The target was a ribosomal protein eL8/eL30/eS12/Gadd45 domain-containing protein from Scleractinia, the stony corals, and the binder was a nanobody; residues are numbered sequentially along each chain.

Target sequence: MTQETIENETDEFCRENMGDMVHRLKIRWALQEVLNQAQINGHLVCGVHDAANELAVDLDTIGLCVLVENPRADAGIQVHCRLIEAYCWECAIPVIKVNNSCKLSEMTKHHMMLREPLHCVLVKNLSSDVESVSTLLQFARHSPAPLLKIT
Starting nanobody: QVQLQESGGGLEQAGDSLRLSCAASGLNFYLSRMGWFRQAPGKEREFVAYIEWFRGRTYYTNSVKGRFTISRDNAKNTVYLQMNSLKPEDTAVYYCARLRRGSTENLLPAANYWGQGTQVTVSS

A model of the two together, with the target as the first chain:
């Protein structure tokens, strides 16, 4: 392995990491924008129990499900989230997972309601004509429920 | 207002192929399934195939599996049904439909918007 070969492998690694970071920031900004508009318009359904109810009674209006992937969460919360994810998969509802319940609560302004940490949010009445929505939907197609790291 | 317009029907010989199109407007397609039903003379309307918008997953009735292919063009808001190896029992009026989300059961009640239909006739 020559010095030039080592430098080339390092450059490729750095370019890939930088590009991935920029892409993740774009997705995070799109999520923040979508959640802001939904909160203003009254189109958020927050919490696993309210989400399960809304999926049962108003399925056709639900455009996105955001779940918190937290292996330390209560076992009941984890089971409800897995059931919600499976149902969303069956019904072709886009799912995005995030790694931070507190940040999700901040992004939805849910923490201002003095409630428990947020593990599930449904977003209703989305339009694919909106650029931020289109960005999230493209990200959600990468895998069944891709993880977006937010800090 | 949702509007669905079928085209491409006609008279074919058994073994031939035919492609149906359904142009759709007035619908946010990423929240729906789009599909085809057919109705032979004197029979009830039956499900043929659907495609879901978001992931493009497809589902077919058994009698057309392997012969028919449903697809969509997101840019044109159009759904297609490619019908290969046509049989006389495929003779029917074919309807484009928008289906609410749900299971693969009770598909006829899930259809809440319909096109006017296009005739497909397959002679022996």
């Amino acid at each position: 392995m020559t010095q030039e070969t080592i430098e080339n492998e390092t450059d490729e690694f750095c370019r890939e990491n930088m590009g991935d970071m920029v892409h993740r920031l774009k997705i995070r900004w799109a999520l923040q924008e979508v959640l802001n508009q939904a909160q203003i318009n009254g189109h958020l359904v927050c919490g696993v129990h309210d989400a399960a109810n809304e999926l049962a009674v108003d399925l056709d209006t639900i455009g996105l499900c955001v779940l918190v992937e937290n292996p330390r969460a209560d076992a009941g919360i984890q089971v409800h989230c897995r059931l919600i994810e499976a149902y969303c998969w069956e019904c072709a509802i886009p799912v995005i997972k995030v790694n931070n319940s507190c940040k999700l609560s901040e992004m939805t302004k849910h923490h201002m309601m003095l409630r428990e940490p947020l593990h599930c949010v449904l977003v209703k009445n989305l339009s694919s004509d909106v650029e931020s929505v289109s960005t999230l939907l493209q990200f959600a197609r990468h895998s069944p429920a891709p993880l977006l790291k937010i800090t | 207002q949702v509007q669905l317009q079928e085209s491409g029907g006609g008279l074919e010989q058994a073994g031939d192929s035919l492609r149906l199109s359904c142009a759709a407007s007035g619908l946010n397609f990423y929240l729906s399934r789009m599909g085809w039903f057919r109705q032979a003379p004197g029979k009830e309307r039956e499900f043929v195939a659907y495609i879901e918008w978001f992931r493009g997953r497809t589902y077919y009735t058994n009698s057309v599996k392997g012969r028919f292919t449903i697809s969509r063009d997101n840019a044109k808001n159009t759904v297609y049904l490619q019908m290969n190896s046509l049989k006389p029992e495929d003779t029917a009026v074919y309807y484009c439909a928008r289906l609410r989300r749900g299971s693969t059961e009770n598909l006829l009640p899930a259809a809440n918007y319909w096109g006017q239909g296009t005739q497909v006739t397959v002679s022996s």

All structures, contacts and changes in binding described here were computed with a structure prediction model; none was measured in the laboratory.

### Variant 1: Y30P

Following Y30P, the nanobody was predicted to bind the target more weakly than the parent, the starting design. Y30, in CDR1, had lain against target residues G63, L126, S128 and L137, and its side chain hydrogen-bonded to the backbone of L126. P30 kept only S128, and the modelled pose shifted. Proline probably offered too little surface, and no side-chain hydrogen bond, to replace tyrosine. The parent was retained.

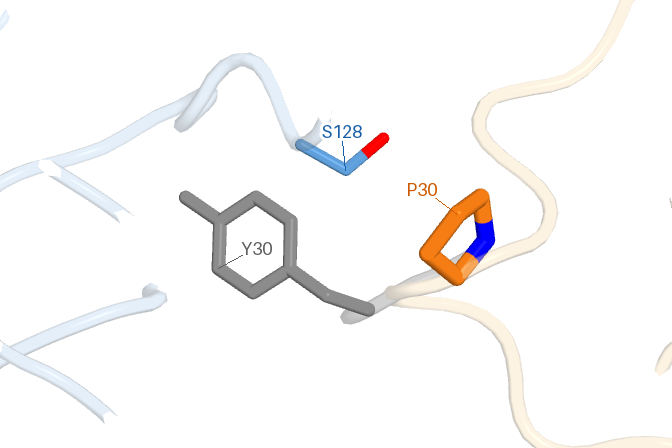
Close-up of Y30P, with the old side chain in gray, the new one in orange and target residue S128 in blue, the old binder being laid onto the new pose. Only one of the repeated predictions is pictured each time, with dashes for its possible hydrogen bonds; the text follows the consensus of the predictions, so the two can differ.

### Variant 2: E52D

E52D: no real change in predicted binding. E52, in CDR2, touched target residue A92, and so did D52. Nearby, binder W53 gained contacts with G63 and the backbone of A92, while Y30 lost G63 and F54 lost its backbone hydrogen bond to R141. The shorter acid kept the same charge, which may be why little changed. The parent stayed in place.

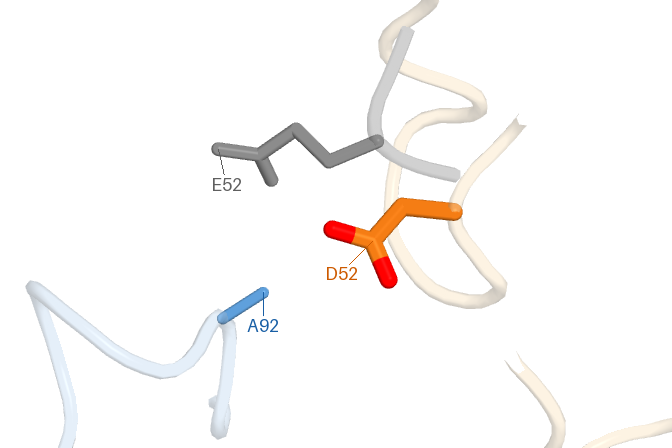
Close-up of E52D, showing the old and new side chains beside target residue A92.

### Variant 3: N28H and R55Y

In this model, N28H with R55Y appeared to leave the nanobody better at binding the target. N28, in CDR1, gave up a side-chain hydrogen bond to the backbone of L126, and H28 made no lasting contact. In CDR2, R55 had touched W89 and P144 and hydrogen-bonded to the backbone of A140, S143 and P144; Y55 lay against W89 and A92 instead. An aromatic ring plausibly suited the tryptophan, but the two mutations were not separated. This variant became the new parent.

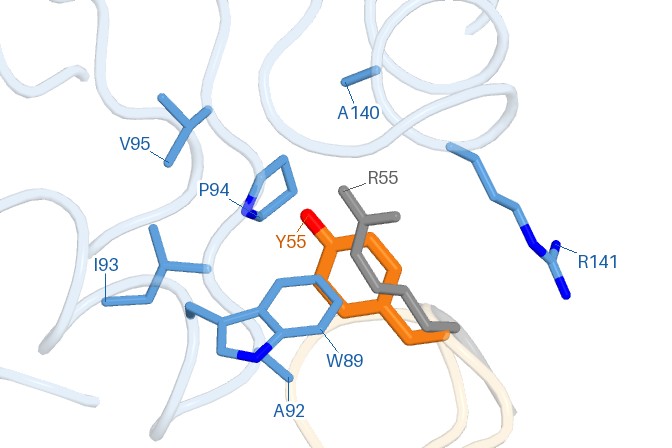
Close-up of R55Y, with target residues W89, A92, I93, P94, V95, A140 and R141 drawn.

### Variant 4: Y30L and Y55P

Under Y30L and Y55P, the predicted affinity of the nanobody moved sharply downward. In the parent, Y30 rested on G63, P94 and L137, whereas L30 reached only S128. P55 kept W89 but lost A92. The pose shifted, bringing W53 to L137 and F54 to I93. Both mutations removed an aromatic ring, a likely cost, though the pair cannot be divided. The parent was unchanged.

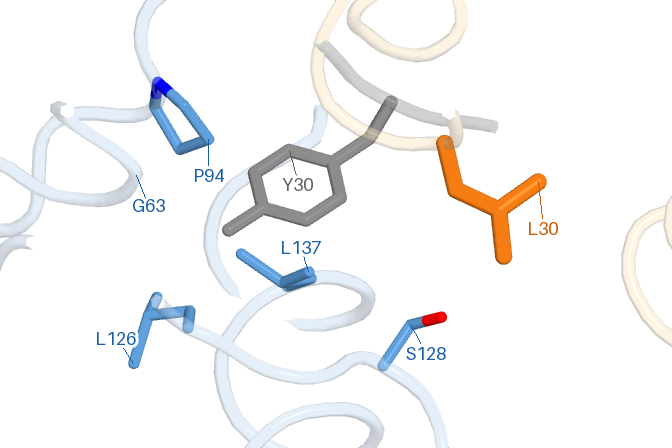
Close-up of Y30L, with target residues G63, P94, L126, S128 and L137 drawn.

### Variant 5: Y30F and Y55S

With Y30F and Y55S in the nanobody, affinity for the target was predicted to fall far below the parent's. The lost side chains were Y30, set against G63, P94 and L137, and Y55, set against W89 and A92. The model did not settle on a trustworthy placement, so the new contacts cannot be described. Serine is much smaller than tyrosine and may have left W89 poorly covered, but the share of each mutation is unknown. The parent was kept.

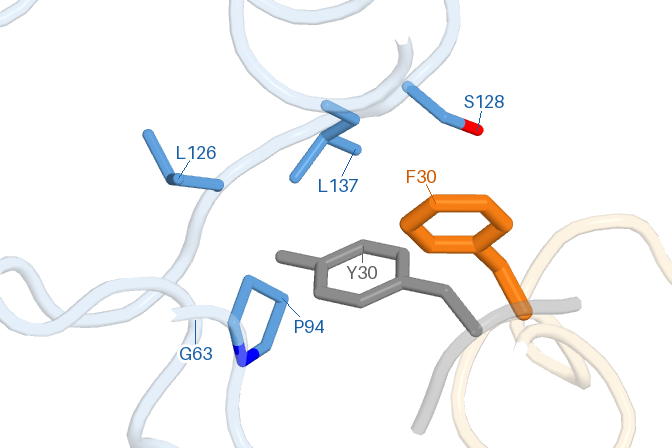
Close-up of Y30F, laid onto the pose of the earlier design, with target residues G63, P94, L126, S128 and L137 drawn.

### Variant 6: R57S

Following R57S, the nanobody was predicted to bind the target much more weakly. R57, in CDR2, lay against W89 and its side chain hydrogen-bonded to that residue's backbone. S57 made no lasting contact. Y30 gained a hydrogen bond to the backbone of L126 but lost G63. Serine was probably too short to do the arginine's work. The parent stood.

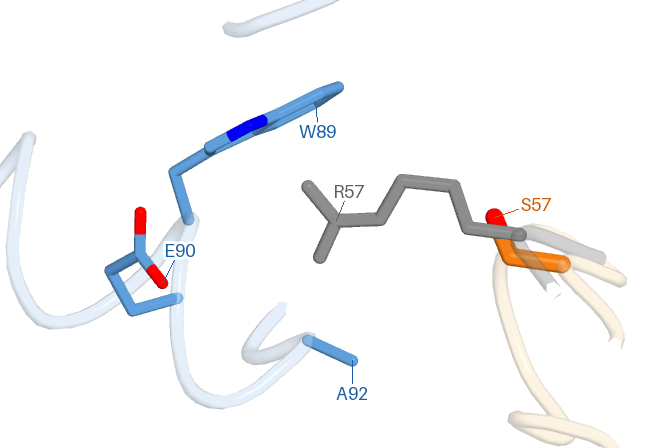
Close-up of R57S, with target residues W89, E90 and A92 drawn.

### Variant 7: R57K and R100L

R57K with R100L: a much worse binder, by prediction. K57 kept the hydrogen bond to the backbone of W89 but lost the broader contact with its surface. In CDR3, L100 still touched D60, as R100 had, and R98 formed a salt bridge with that same acid. Leucine cannot offer D60 a positive charge, which may have mattered, but the two mutations were tested only together. The parent was not replaced.

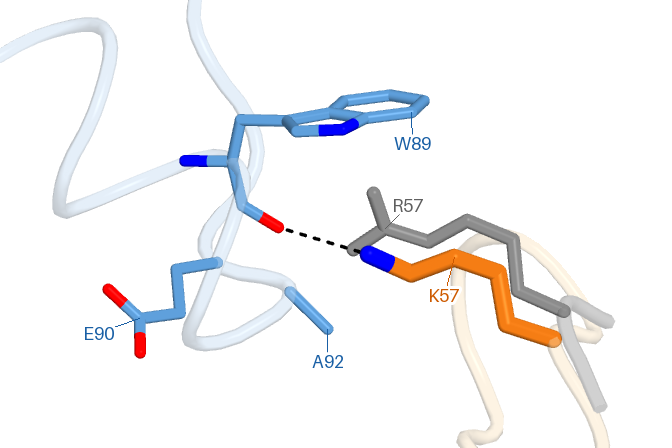
Close-up of R57K, with target residues W89, E90 and A92 drawn.

### Variant 8: E52W

In this model, E52W appeared to leave the nanobody worse at binding the target. W52 kept the parent's contact with A92 and added C91, so the listed contacts do not explain the loss. Tryptophan is bulky and uncharged where glutamate was acidic, and either difference may have been unfavorable. The parent was carried on.

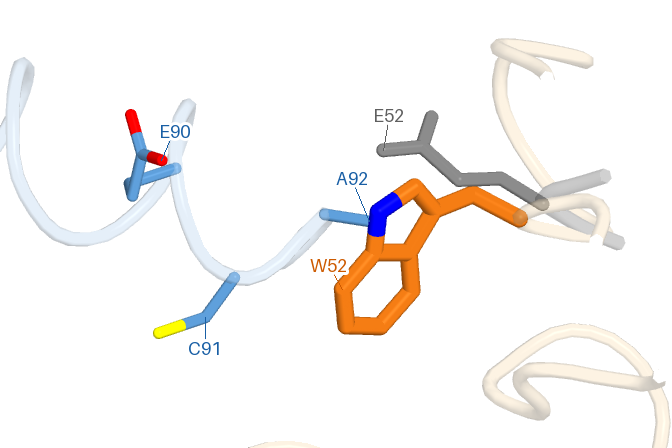
Close-up of E52W, with target residues E90, C91 and A92 drawn.

### Variant 9: Y55M and R57I

Under Y55M and R57I, the predicted affinity of the nanobody moved steeply downward. Y55 had covered W89 and A92, and R57 had both touched W89 and hydrogen-bonded to its backbone. No reliable placement emerged for the variant, so its contacts remain unknown. Isoleucine's side chain cannot hydrogen-bond, a plausible part of the loss, though methionine's share was not isolated. The parent remained.

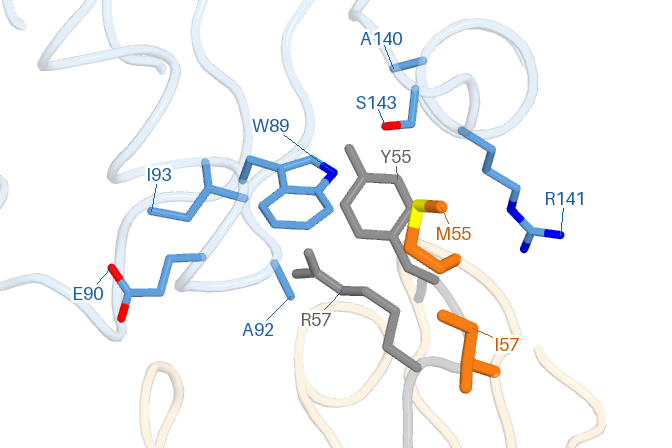
Close-up of Y55M and R57I, with target residues W89, E90, A92, I93, A140, R141 and S143 drawn.

### Variant 10: Y30S and R57K

With Y30S and R57K in the nanobody, affinity for the target was predicted to fall heavily. S30 made no lasting contact, giving up G63, P94 and L137. K57 kept both the hydrogen bond to the backbone of W89 and the contact with its surface, and R101 gained C91. The lost tyrosine surface may have contributed, but nothing here separated the two mutations. The parent held its place.

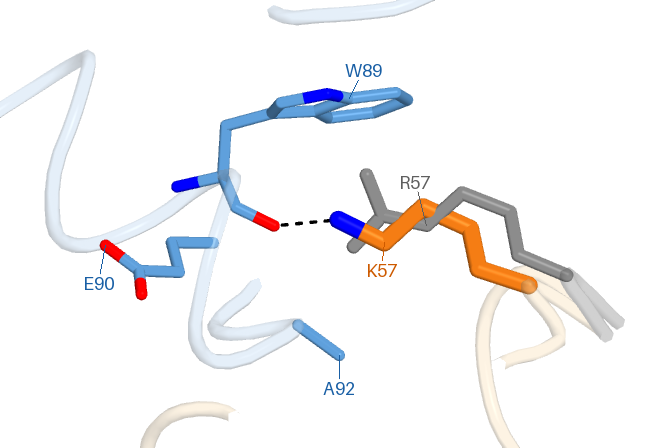
Close-up of R57K, with target residues W89, E90 and A92 drawn.

### Variant 11: W53I and S103A

Following W53I and S103A, the nanobody was predicted to bind the target more strongly. W53, in CDR2, had only grazed R141, and S103, in CDR3, had only grazed E90; neither replacement made a lasting contact. Elsewhere, H28 gained a hydrogen bond to the backbone of L126, and L31 gained G63. The original side chains perhaps had little to lose, but the contribution of each mutation is unresolved. This variant became the new parent.

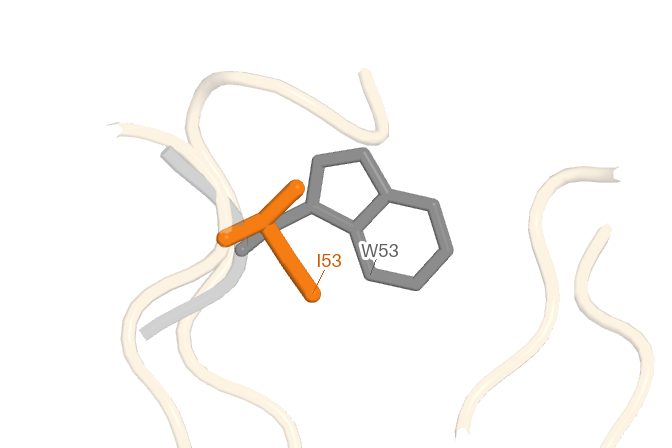
Close-up of W53I, with no target residue close enough to be drawn.

### Variant 12: Y30S

Y30S: a better binder, by prediction. In this parent, Y30 hydrogen-bonded to the backbone of G63 and lay against P94, S128 and L137. S30 kept only a slight touch on L137. Its neighbors took up the surface: H28 met L126 and S128, and L31 met P94. The smaller serine may have made room for them. This variant was carried forward as the parent.

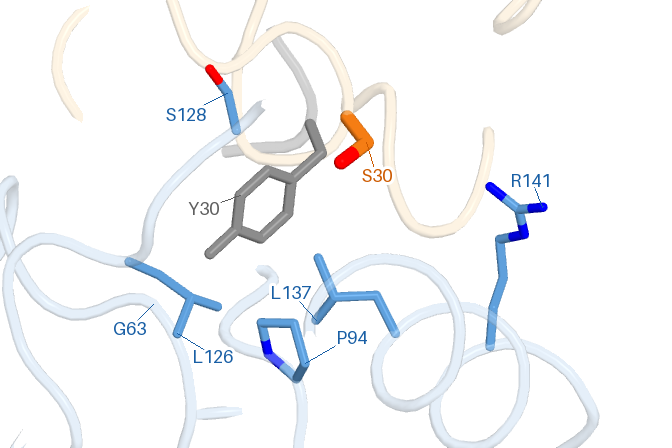
Close-up of Y30S, with target residues G63, P94, L126, S128, L137 and R141 drawn.

### Variant 13: R57S

In this model, R57S appeared to leave the nanobody far worse at binding the target. As in the earlier parent, the mutation removed the hydrogen bond to the backbone of W89 and the contact with its surface. R101 gained a salt bridge with D60 but lost L59, I93 and its hydrogen bond to the backbone of C91. Serine's short side chain again probably left W89 unserved. The parent was retained.

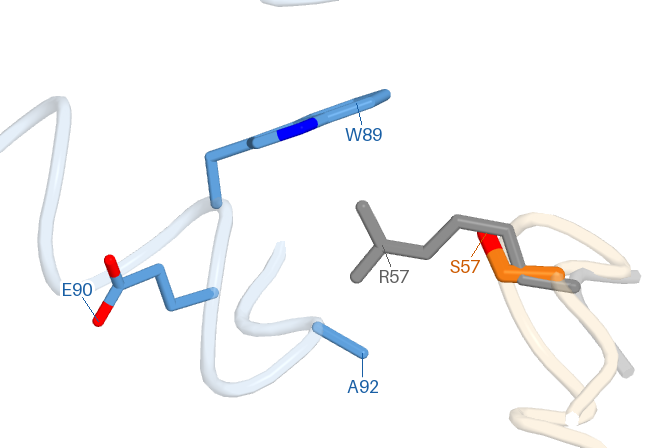
Close-up of R57S in the later parent, with target residues W89, E90 and A92 drawn.

### Variant 14: F54L and R98Q

Under F54L and R98Q, the predicted affinity of the nanobody moved downward. F54, in CDR2, had covered P94, L137, A140 and R141; L54 kept P94 and R141. In CDR3, R98 lost its salt bridge with D60, and Q98 made no lasting contact. R33 gained contacts with E90 and C91, and Y55 gained R141. Uncharged glutamine could not replace the salt bridge, a plausible cost, but this pair alone did not isolate it. The parent was kept.

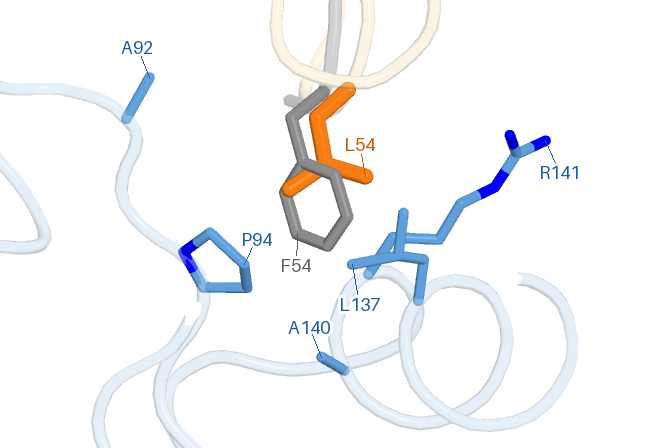
Close-up of F54L from the paired variant, with target residues A92, P94, L137, A140 and R141 drawn.

### Variant 15: H28D

With H28D in the nanobody, affinity for the target was predicted to fall. H28 had hydrogen-bonded to the backbone of L126 and lain against L126 and S128. D28 hydrogen-bonded to S128 instead, as did S30, while L31 lost G63 and L126. Aspartate's small, charged side chain probably suited the nonpolar surface of L126 less well than histidine's ring. The parent stayed.

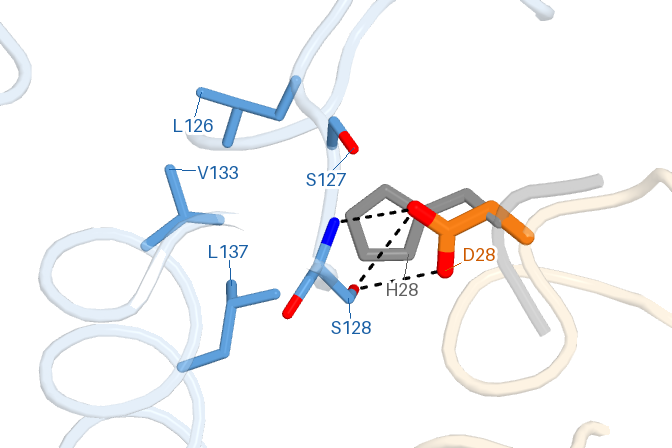
Close-up of H28D, with target residues L126, S127, S128, V133 and L137 drawn.

### Variant 16: F54L

Following F54L, the nanobody was predicted to bind the target about as strongly as before. L54 kept P94 and R141 but lost L137 and A140, while Y55 gained R141. Leucine is still nonpolar, which may explain the tolerance. Since F54L alone cost little, the loss seen with F54L and R98Q together probably depended on R98Q. The parent was not replaced.

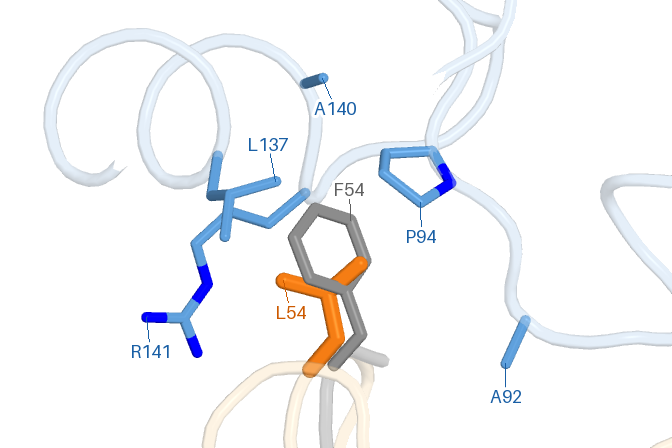
Close-up of F54L as a single mutation, with target residues A92, P94, L137, A140 and R141 drawn.

### Variant 17: F54W and Y55F

F54W with Y55F: a much worse binder, by prediction. W54 kept L137 and R141 and gained Q138, but lost P94 and A140. F55 kept W89 and A92 and added I93. L31 lost L126, and R101 lost I93. These modest changes do not fully explain so large a drop; tryptophan's extra bulk may have fitted poorly, but the mutations were not separated. The parent stood.

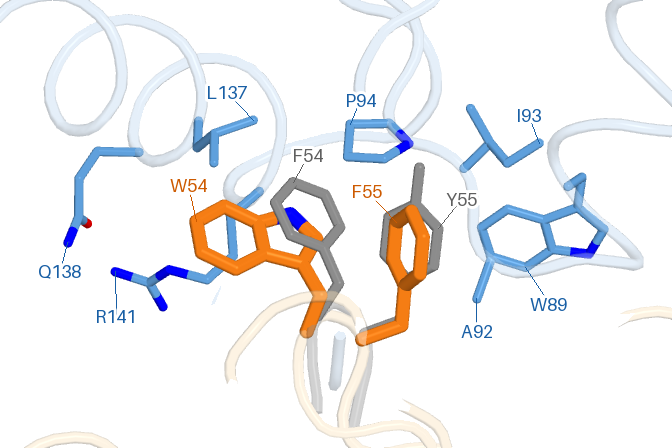
Close-up of F54W and Y55F, with target residues W89, A92, I93, P94, L137, Q138 and R141 drawn.

### Final design

The best design was the variant 12 nanobody, which carried N28H, Y30S, W53I, R55Y and S103A and was predicted to bind far better than the start.

Final nanobody: QVQLQESGGGLEQAGDSLRLSCAASGLHFSLSRMGWFRQAPGKEREFVAYIEIFYGRTYYTNSVKGRFTISRDNAKNTVYLQMNSLKPEDTAVYYCARLRRGATENLLPAANYWGQGTQVTVSS

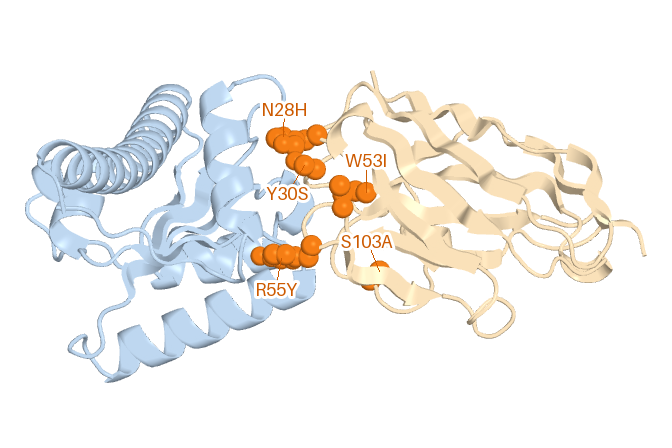
The whole final complex, with the target in pale blue, the binder in pale orange and the side chains that differ from the start as orange spheres.

### What this target favors in a binder

The predictions most clearly favored arginine at 57, beside W89: serine was far worse in two parents, and lysine and isoleucine failed in pairs. Position 55 appeared to favor tyrosine against W89 and A92, though every test there included a second mutation. Position 54 needed a nonpolar side chain for P94 and R141; phenylalanine and leucine served about equally, while tryptophan remained doubtful.

Around D60, positive charge looked valuable. R98 is best kept, and R100 probably so, although its only replacement was paired with R57K. R101, never mutated, also reached L59, I62, C91 and I93.

In CDR1, histidine at 28 was favored over aspartate near L126 and S128. Position 30 depended on context: proline was worse in the first parent, but serine alone helped later, with H28 and L31 covering the surface. At 52, either acid was acceptable and tryptophan was not. Positions 53 and 103 made little contact, and isoleucine and alanine were favored there only as a pair.